Reading a minibinder interface on CheW, mutation by mutation

The surface this binder covers on CheW, a chemotaxis coupling protein here from Eubacteriales, runs from a proline-containing loop across nonpolar strand residues to an acidic helix near the C-terminus. The binder, a 73-residue minibinder, meets it mainly with its third and fourth helices. Every structure and outcome here is computed, with no assay behind it.

Target: MEHISETIQQFIVFKLDMQLFGIDIQNVQIIEKMKSIMRVPKVPACVKGVMNLRGEIIPVISLREQFELEHLDYTDKTRIVIVKLEDAMVGIIVDEVKEVIEIANDQIEAVQNIQGKMKTSHILGVGKVEENIVTLLNLSNIIEEAFENEELR

Starting binder: NEEENAEIDAMFRMLVDDPDEVAYLRELYKLFKRLQRFLDRFQEVLDAGEDSEDVFVVYRMMLRIMMRRIRRQ

Predicted starting complex, target first:
């Protein structure tokens, strides 16, 4: 039976530092362990370069760098979340992938004040799952802003 | 930044009375300047011999996004 868009959305939850974030599972293609990233010159600092995913060359960004968080060496929990937006694939480096959650649309709360380094345009809202607050990200705005940034390395 | 916007607006206000047109011209000018910097940057990469598919994948993405911004203008 075909699912009709209703009041429930599914998100993949991941960590950056002690904070939980979610992105719409419909955009996620695959989750990979860290791989070799080939640098590309004169691109925004958060654009780490490209990776080879099964013969396809895919650009990779670091959310940690985009959100201006402190540098952190990769660990065995570091993941690259491969997402597809329209006709393009992008890899997103995160500290750890946690789980898939379901949040009813009417339980997604608007962000009243943003603390620290995130922008309102990055955030769809926040959801509460058990005892945890999950910041739900506007994936397309995040990716567009990452590649538009003129702060180069 | 607000100081840059004010300088651009002041220039256009010498020729255009409508503040909506001034704002439109300001944003269009800024998009044009962004594209110029992108092309300069890409040319530098090519001049350095960095004409690989890795480079083209990322620069194509950046250009695609700029094209969307221009179309939305």
């Amino acid at each position: 039976m075909e699912h009709i868009s209703e009041t429930i959305q599914q998100f993949i939850v991941f960590k950056l530092d002690m904070q939980l974030f979610g992105i719409d599972i419909q955009n996620v293609q695959i989750i990979e362990k860290m791989k070799s990233i080939m640098r590309v010159p004169k691109v925004p600092a958060c654009v780490k370069g490209v990776m080879n995913l099964r013969g396809e060359i895919i650009p990779v960004i670091s959310l940690r760098e985009q959100f201006e968080l402190e540098h952190l060496d990769y660990t065995d929990k570091t993941r690259i979340v491969i997402v597809k937006l329209e006709d393009a694939m992008v890899g997103i480096i995160v500290d750890e992938v946690k789980e898939v959650i379901e949040i009813a649309n009417d339980q997604i709360e608007a962000v009243q004040n943003i603390q620290g380094k995130m922008k309102t345009s990055h955030i769809l809202g926040v959801g509460k799952v058990e005892e945890n607050i999950v910041t739900l990200l506007n994936l397309s705005n995040i990716i567009e802003e990452a590649f538009e940034n003129e702060e180069l390395r | 930044n607000e100081e840059e916007n004010a300088e651009i607006d002041a220039m256009f206000r010498m020729l255009v009375d409508d503040p909506d047109e001034v704002a439109y011209l300001r944003e269009l000018y800024k998009l044009f300047k962004r594209l110029q910097r992108f092309l300069d940057r890409f040319q530098e990469v090519l001049d350095a011999g960095e004409d690989s598919e890795d480079v083209f994948v990322v620069y194509r993405m950046m250009l695609r996004i700029m094209m969307r911004r221009i179309r939305r203008q």

Each mutant is built on the current lead, initially this starting binder, and compared with it. Mutations are always in the binder.

Start with V55T. In helix 4, V55 rests against target V40 and P41. In the computational screen, V55T is predicted to leave binding about unchanged. Threonine keeps the V40 contact and loses P41. It has nearly the shape of valine, which probably makes its hydroxyl tolerable, but the lead keeps V55.

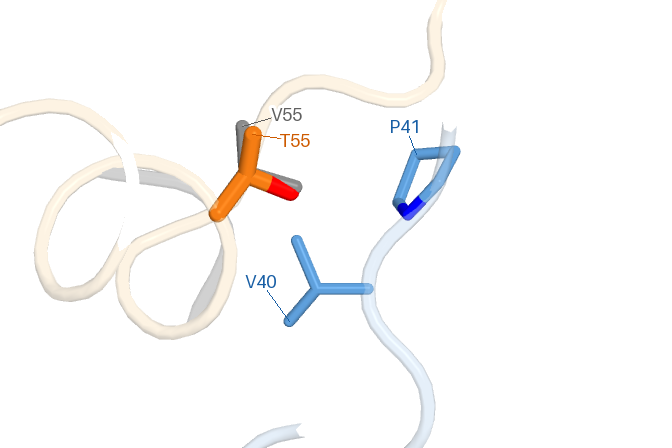
V55T beside target V40 and P41, with the old side chain gray, the new one orange and target residues blue. The close-ups each come from a single predicted structure, whose polar contacts are dashed; the description keeps to bonds found in a majority of the models.

Next is A48S+V55E+V57F. A48 in helix 3 has no regular partner, V55 touches target V40 and P41, and V57 in helix 4 sits on target V50, I57 and P59. Predicted binding deteriorates sharply, and no reliable bound arrangement emerges. A charge beside nonpolar residues and a bulky ring in place of valine are both plausible causes, but this mutant cannot separate them.

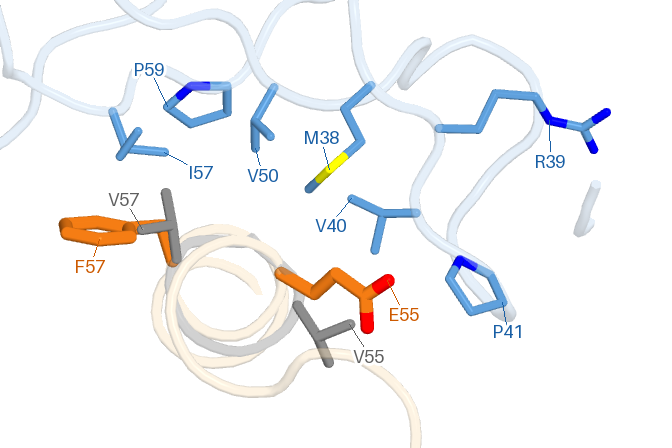
V55E and V57F near target V40, P41, V50, I57 and P59.

D54N replaces a helix 4 aspartate that leans on target V50 with its neutral counterpart. The computed verdict is essentially unchanged binding. Asparagine makes the same contact, suggesting that the charge matters little here. The lead stays as it is.

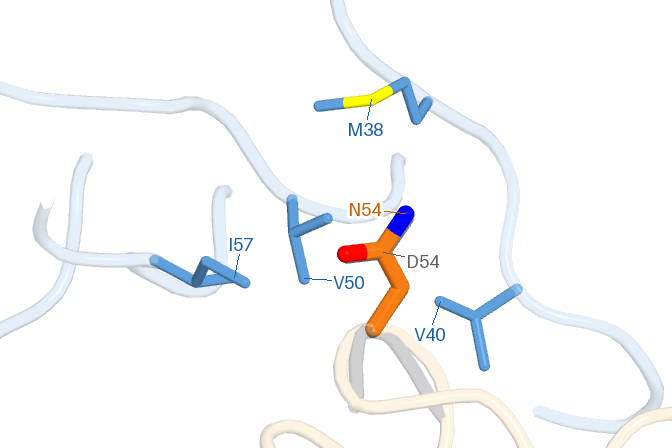
D54N with target M38, V40, V50 and I57.

I65K changes a helix 4 residue lying against E144, F147 and E148 of the target helix. It is predicted to weaken binding greatly, and the complex can no longer be modelled with confidence. Lysine might look attractive between two glutamates, but isoleucine probably serves to cover F147 and the nonpolar stems of those acids. A flexible, charged side chain would do that poorly.

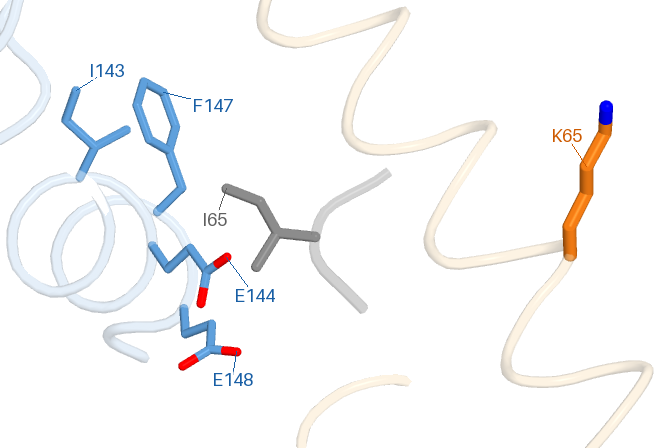
I65K laid onto the earlier design's pose, with target I143, E144, F147 and E148.

Now R41E, in helix 3. R41 hydrogen bonds to the backbone of target K42 and lies against K42 and L152. Modelled binding deteriorates. Glutamate forms a salt bridge with K42, but the backbone bond and L152 contact disappear, as does the bridge from binder R37 to target E150. One new ion pair apparently cannot repay those losses, and an extra acid may sit badly near the target's acidic tail.

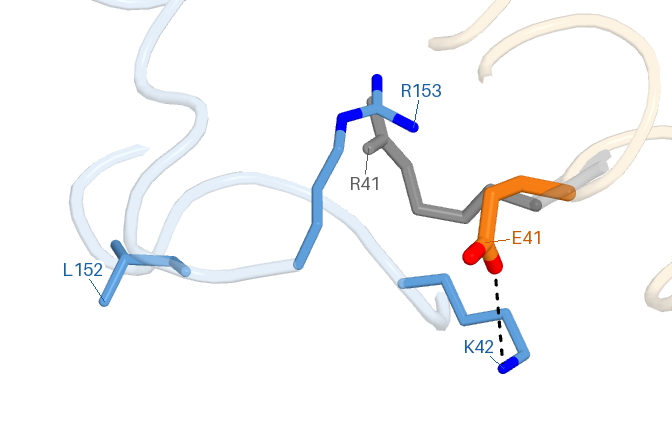
R41E with target K42, L152 and R153.

R37K+E44R+R69Y alters three salt bridges: R37 and E44 in helix 3 pair with target E150 and K42, and R69 in helix 4 with target E148. The predicted verdict is much reduced binding, with no dependable placement of the binder. E44R puts like charges together and R69Y removes a charge partner, so lost complementarity is a reasonable guess, though no single mutation can be blamed.

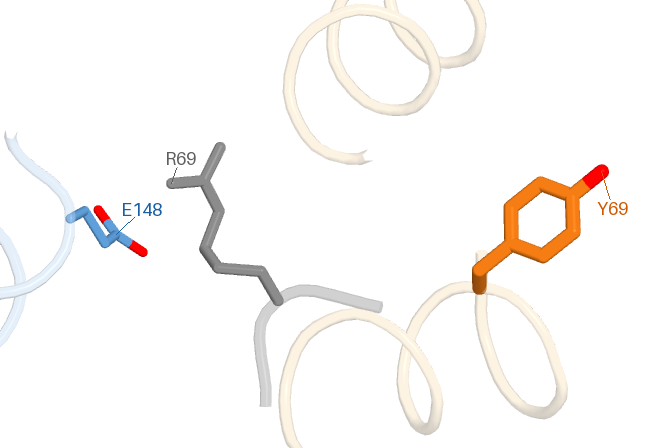
R69Y laid onto the earlier design's pose, beside target E148.

Y59E+I65Y+R68H falls entirely in helix 4. Y59 covers target V40 and V43 and hydrogen bonds to the backbone of P41 and K42, I65 lies on the target helix, and R68 pairs with target E86 and E144. The screen predicts far weaker binding, and the binder finds no convincing position. Both the loop contacts and the helix contacts are altered at once, so either could account for it.

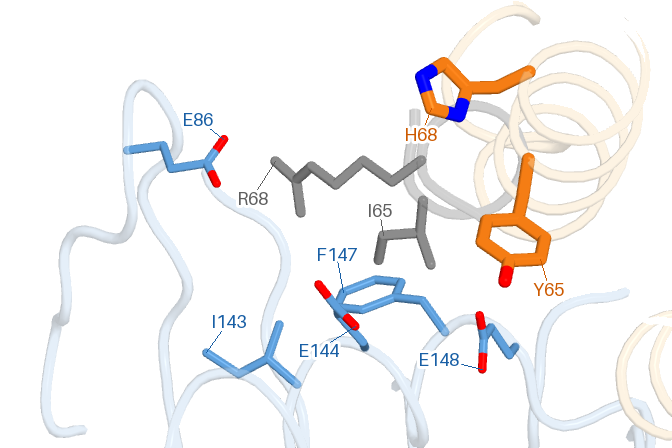
I65Y and R68H laid onto the earlier design's pose, with target E86, E144, F147 and E148.

Then comes R34K+M61L+M67I. R34 in helix 3 only grazes target E150. In helix 4, M61 touches target A88 and F147, while M67 has no consistent partner. Predicted binding improves, and all three mutations enter the current lead.

K34 now hydrogen bonds to the backbone of target E148 and lies against E148 and E150. L61 keeps F147 but not A88, and I67 stays out of contact. Binder R41, V55 and V58 give up packing on target K42, V40 and V43, respectively. The lysine's new contacts or a snugger leucine could explain the gain, but neither is tested alone.

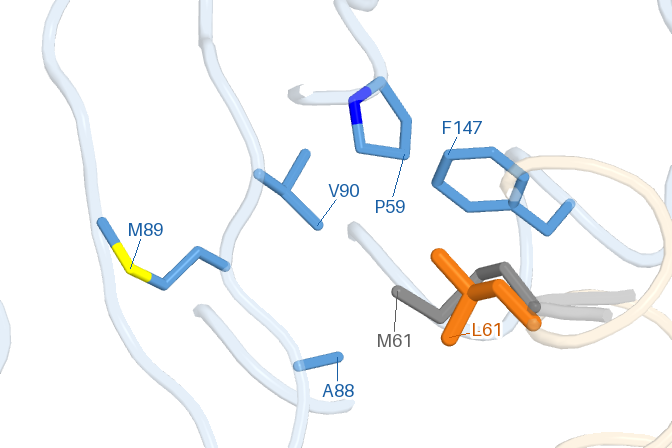
M61L with target P59, A88, V90 and F147.

Consider E50K+Y59F+M62A. E50, in the loop between helices 3 and 4, touches target P41. Y59 grips the target loop through its ring and backbone hydrogen bonds, and M62 in helix 4 spans target V43, P44 and F147. The computed verdict is greatly reduced binding.

K50 still touches P41. F59 keeps its packing but, lacking the hydroxyl, loses both hydrogen bonds, and A62 reaches only F147. Binder K34 also loses its contacts. The weakened hold on the target loop is the likely cause, though the mutations' shares are unknown.

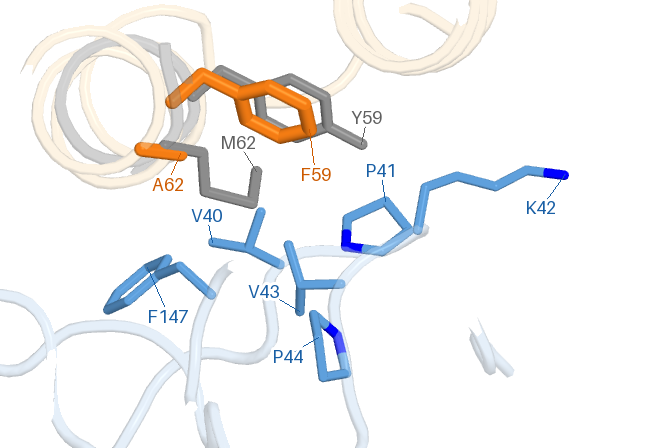
Y59F and M62A with target V40, P41, K42, V43, P44 and F147.

V57W enlarges a valine that, in this lead, sits on target I57 and P59. It is predicted to weaken binding. Tryptophan keeps I57 and hydrogen bonds to its backbone, but leaves P59. Elsewhere, binder V55 and L61 regain target V40 and A88, while binder E53 and V58 lose target I57 and F147. That reshuffling suggests the ring nudges helix 4 out of place, which would also fit the earlier mutant containing V57F.

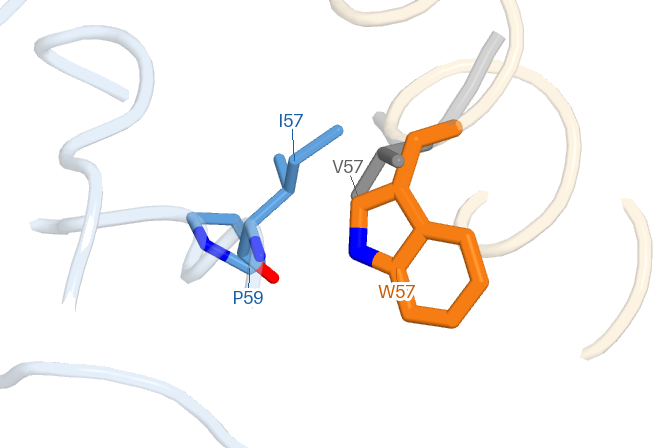
V57W with target I57 and P59.

In E50Y+D54E+R68S, the old residues are E50 on target P41, D54 on target V50, and R68 bridging target E86 and E144. Modelled binding remains comparable, so the lead is unchanged. Y50 keeps P41, and the longer E54 reaches M38 and I57 as well as V50. S68 hardly reaches E144, and several contacts along the target loop shift. Either the R68 bridges are dispensable or the added packing offsets their loss.

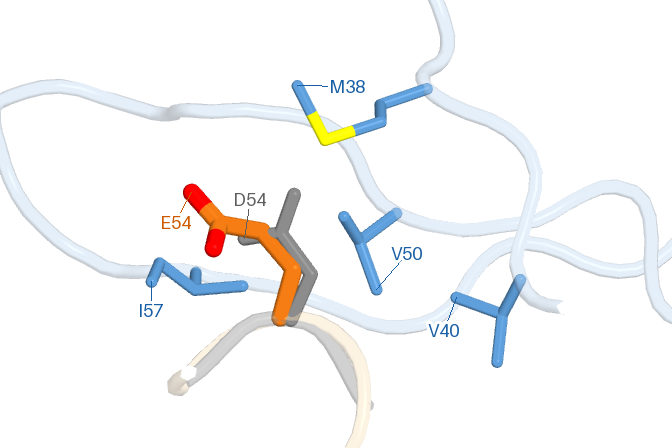
D54E with target M38, V40, V50 and I57.

R64E reverses a helix 4 charge that pairs with target D87. The predicted verdict is about the same binding, and R64 stays. Glutamate makes no lasting contact, and binder V58 slips off target F147. The bridge is probably exposed enough to water that it contributes little.

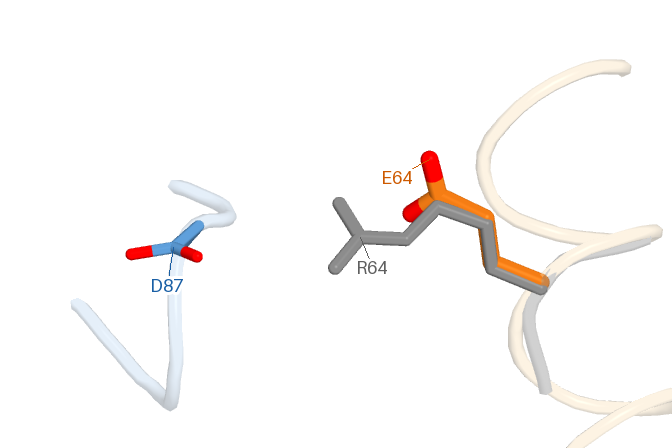
R64E beside target D87.

M62L swaps one nonpolar residue for another where methionine spans target V43, P44 and F147. In the screen it is predicted to weaken binding severely. Leucine holds only F147, and binder K34 loses its contacts with target E148 and E150. The same happened in the mutant containing M62A. The likely explanation is that methionine's long, unbranched chain reaches both loop and helix, which the shorter residues cannot.

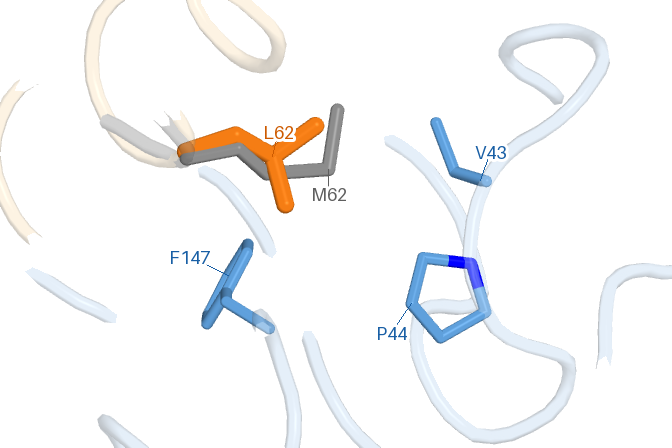
M62L with target V43, P44 and F147.

F32D puts an acid at a binder loop position with no steady partner on the target. Predicted binding improves, and D32 joins the lead. Aspartate does not touch the target consistently either, and K34 loses its E148 and E150 contacts, so the contacts do not explain the gain. An effect on the binder's own shape is possible. This also suggests that losing K34's contacts was not the main trouble with the position 62 mutants.

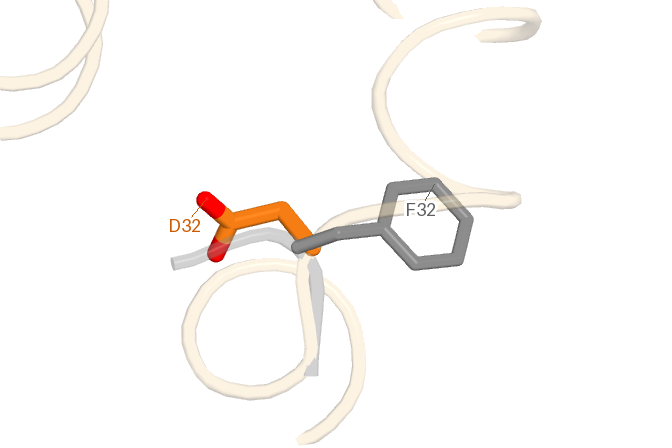
F32D, with no target residue close enough to be drawn.

Next, E44D+A48S+L61F. E44 lies against target K42 and forms a salt bridge with it, A48 has no regular contact, and L61 now sits on target P59 and F147. The computed verdict is reduced binding.

The shorter D44 still touches K42 but loses the bridge, and S48 makes no steady contact. F61 spreads over P59, A88, V90, I143 and F147. Binder M66 gains target E148, but binder V57 and V58 both leave target P59. Crowding by the ring or the broken bridge could be responsible.

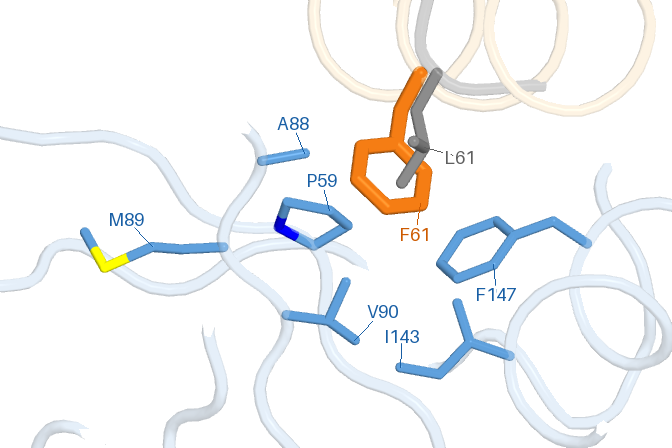
L61F with target P59, A88, V90, I143 and F147.

E44N+E53V+V58A changes the partner of target K42 and two helix 4 residues: E53, on target I57, and V58, on target V40 and P59. It is predicted to weaken binding drastically, leaving no trustworthy model of the complex. Losing a salt bridge while shrinking a central nonpolar side chain may remove too much support, but the effects cannot be separated.

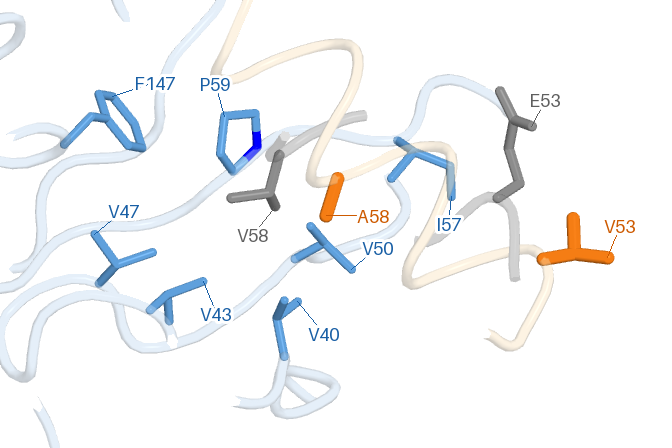
V58A and E53V with target V40, V43, V50, I57, P59 and F147.

L61F on its own replaces the leucine resting on target P59 and F147. Modelled binding deteriorates. The ring again adds A88, V90 and I143, and binder M66 gains target E148 while binder V58 loses target P59. So L61F is enough to hurt the prediction without E44D or A48S. It touches more of the target than leucine does, but probably at the cost of how its neighbours sit.

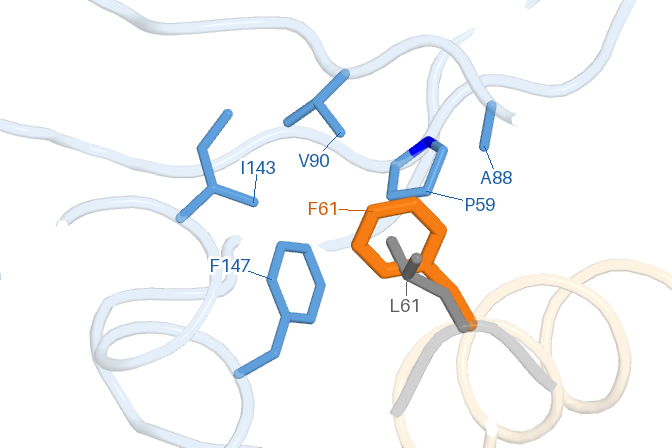
L61F with target P59, A88, V90, I143 and F147.

E50Q removes the charge from the loop residue touching target P41. The predicted verdict is improved binding, and Q50 is carried forward. Glutamine keeps P41. Elsewhere, binder K34 returns to target E150, binder R41 forms a salt bridge with it, and the backbone of binder N1 hydrogen bonds to target E86, while binder V58 leaves target P59.

A neutral amide may suit the proline better than an acid, although the contact changes are all indirect. The lysine and tyrosine tried here came with other mutations, so they cannot confirm that.

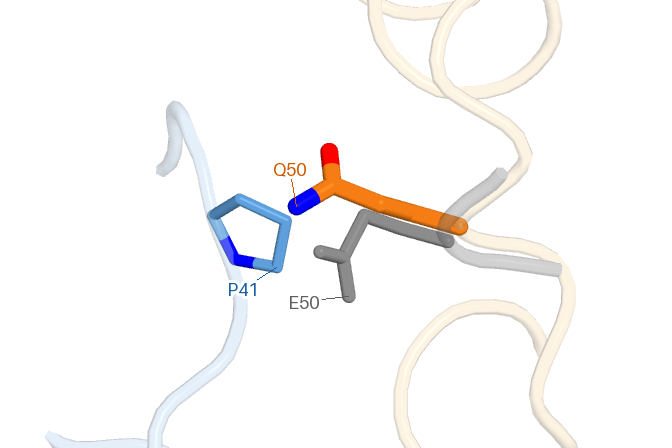
E50Q beside target P41.

The best design overall carries F32D+R34K+E50Q+M61L+M67I. Its interface is modelled with confidence, and it is predicted to bind far better than the starting binder.

Final binder: NEEENAEIDAMFRMLVDDPDEVAYLRELYKLDKKLQRFLDRFQEVLDAGQDSEDVFVVYRLMLRIMIRRIRRQ

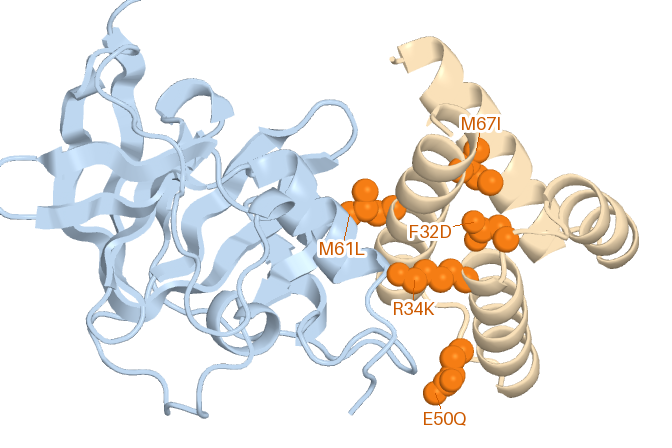
The final complex, with the target pale blue, the binder pale orange and side chains that differ from the start as orange spheres.

What the predictions favor on this target is a closely fitted nonpolar face on helix 4. That means methionine at binder position 62 to link the target loop with F147, isoleucine at 65 on the target helix, valine at 57, and leucine rather than phenylalanine at 61. Y59, with its backbone hydrogen bonds, and V58 look worth keeping, though they were only changed in combination.

Around that face, the predictions favor arginine at binder position 41, glutamine over glutamate at 50, and aspartate at 32 for reasons the contacts leave open. Binder R37, E44 and R69 complement target E150, K42 and E148, but their individual worth is untested. Positions 54, 55 and 64 tolerate the single changes tried. Avoid large rings at 57 and 61, shorter side chains at 62, lysine at 65 and an acid at 41, even where the swap promises a new contact.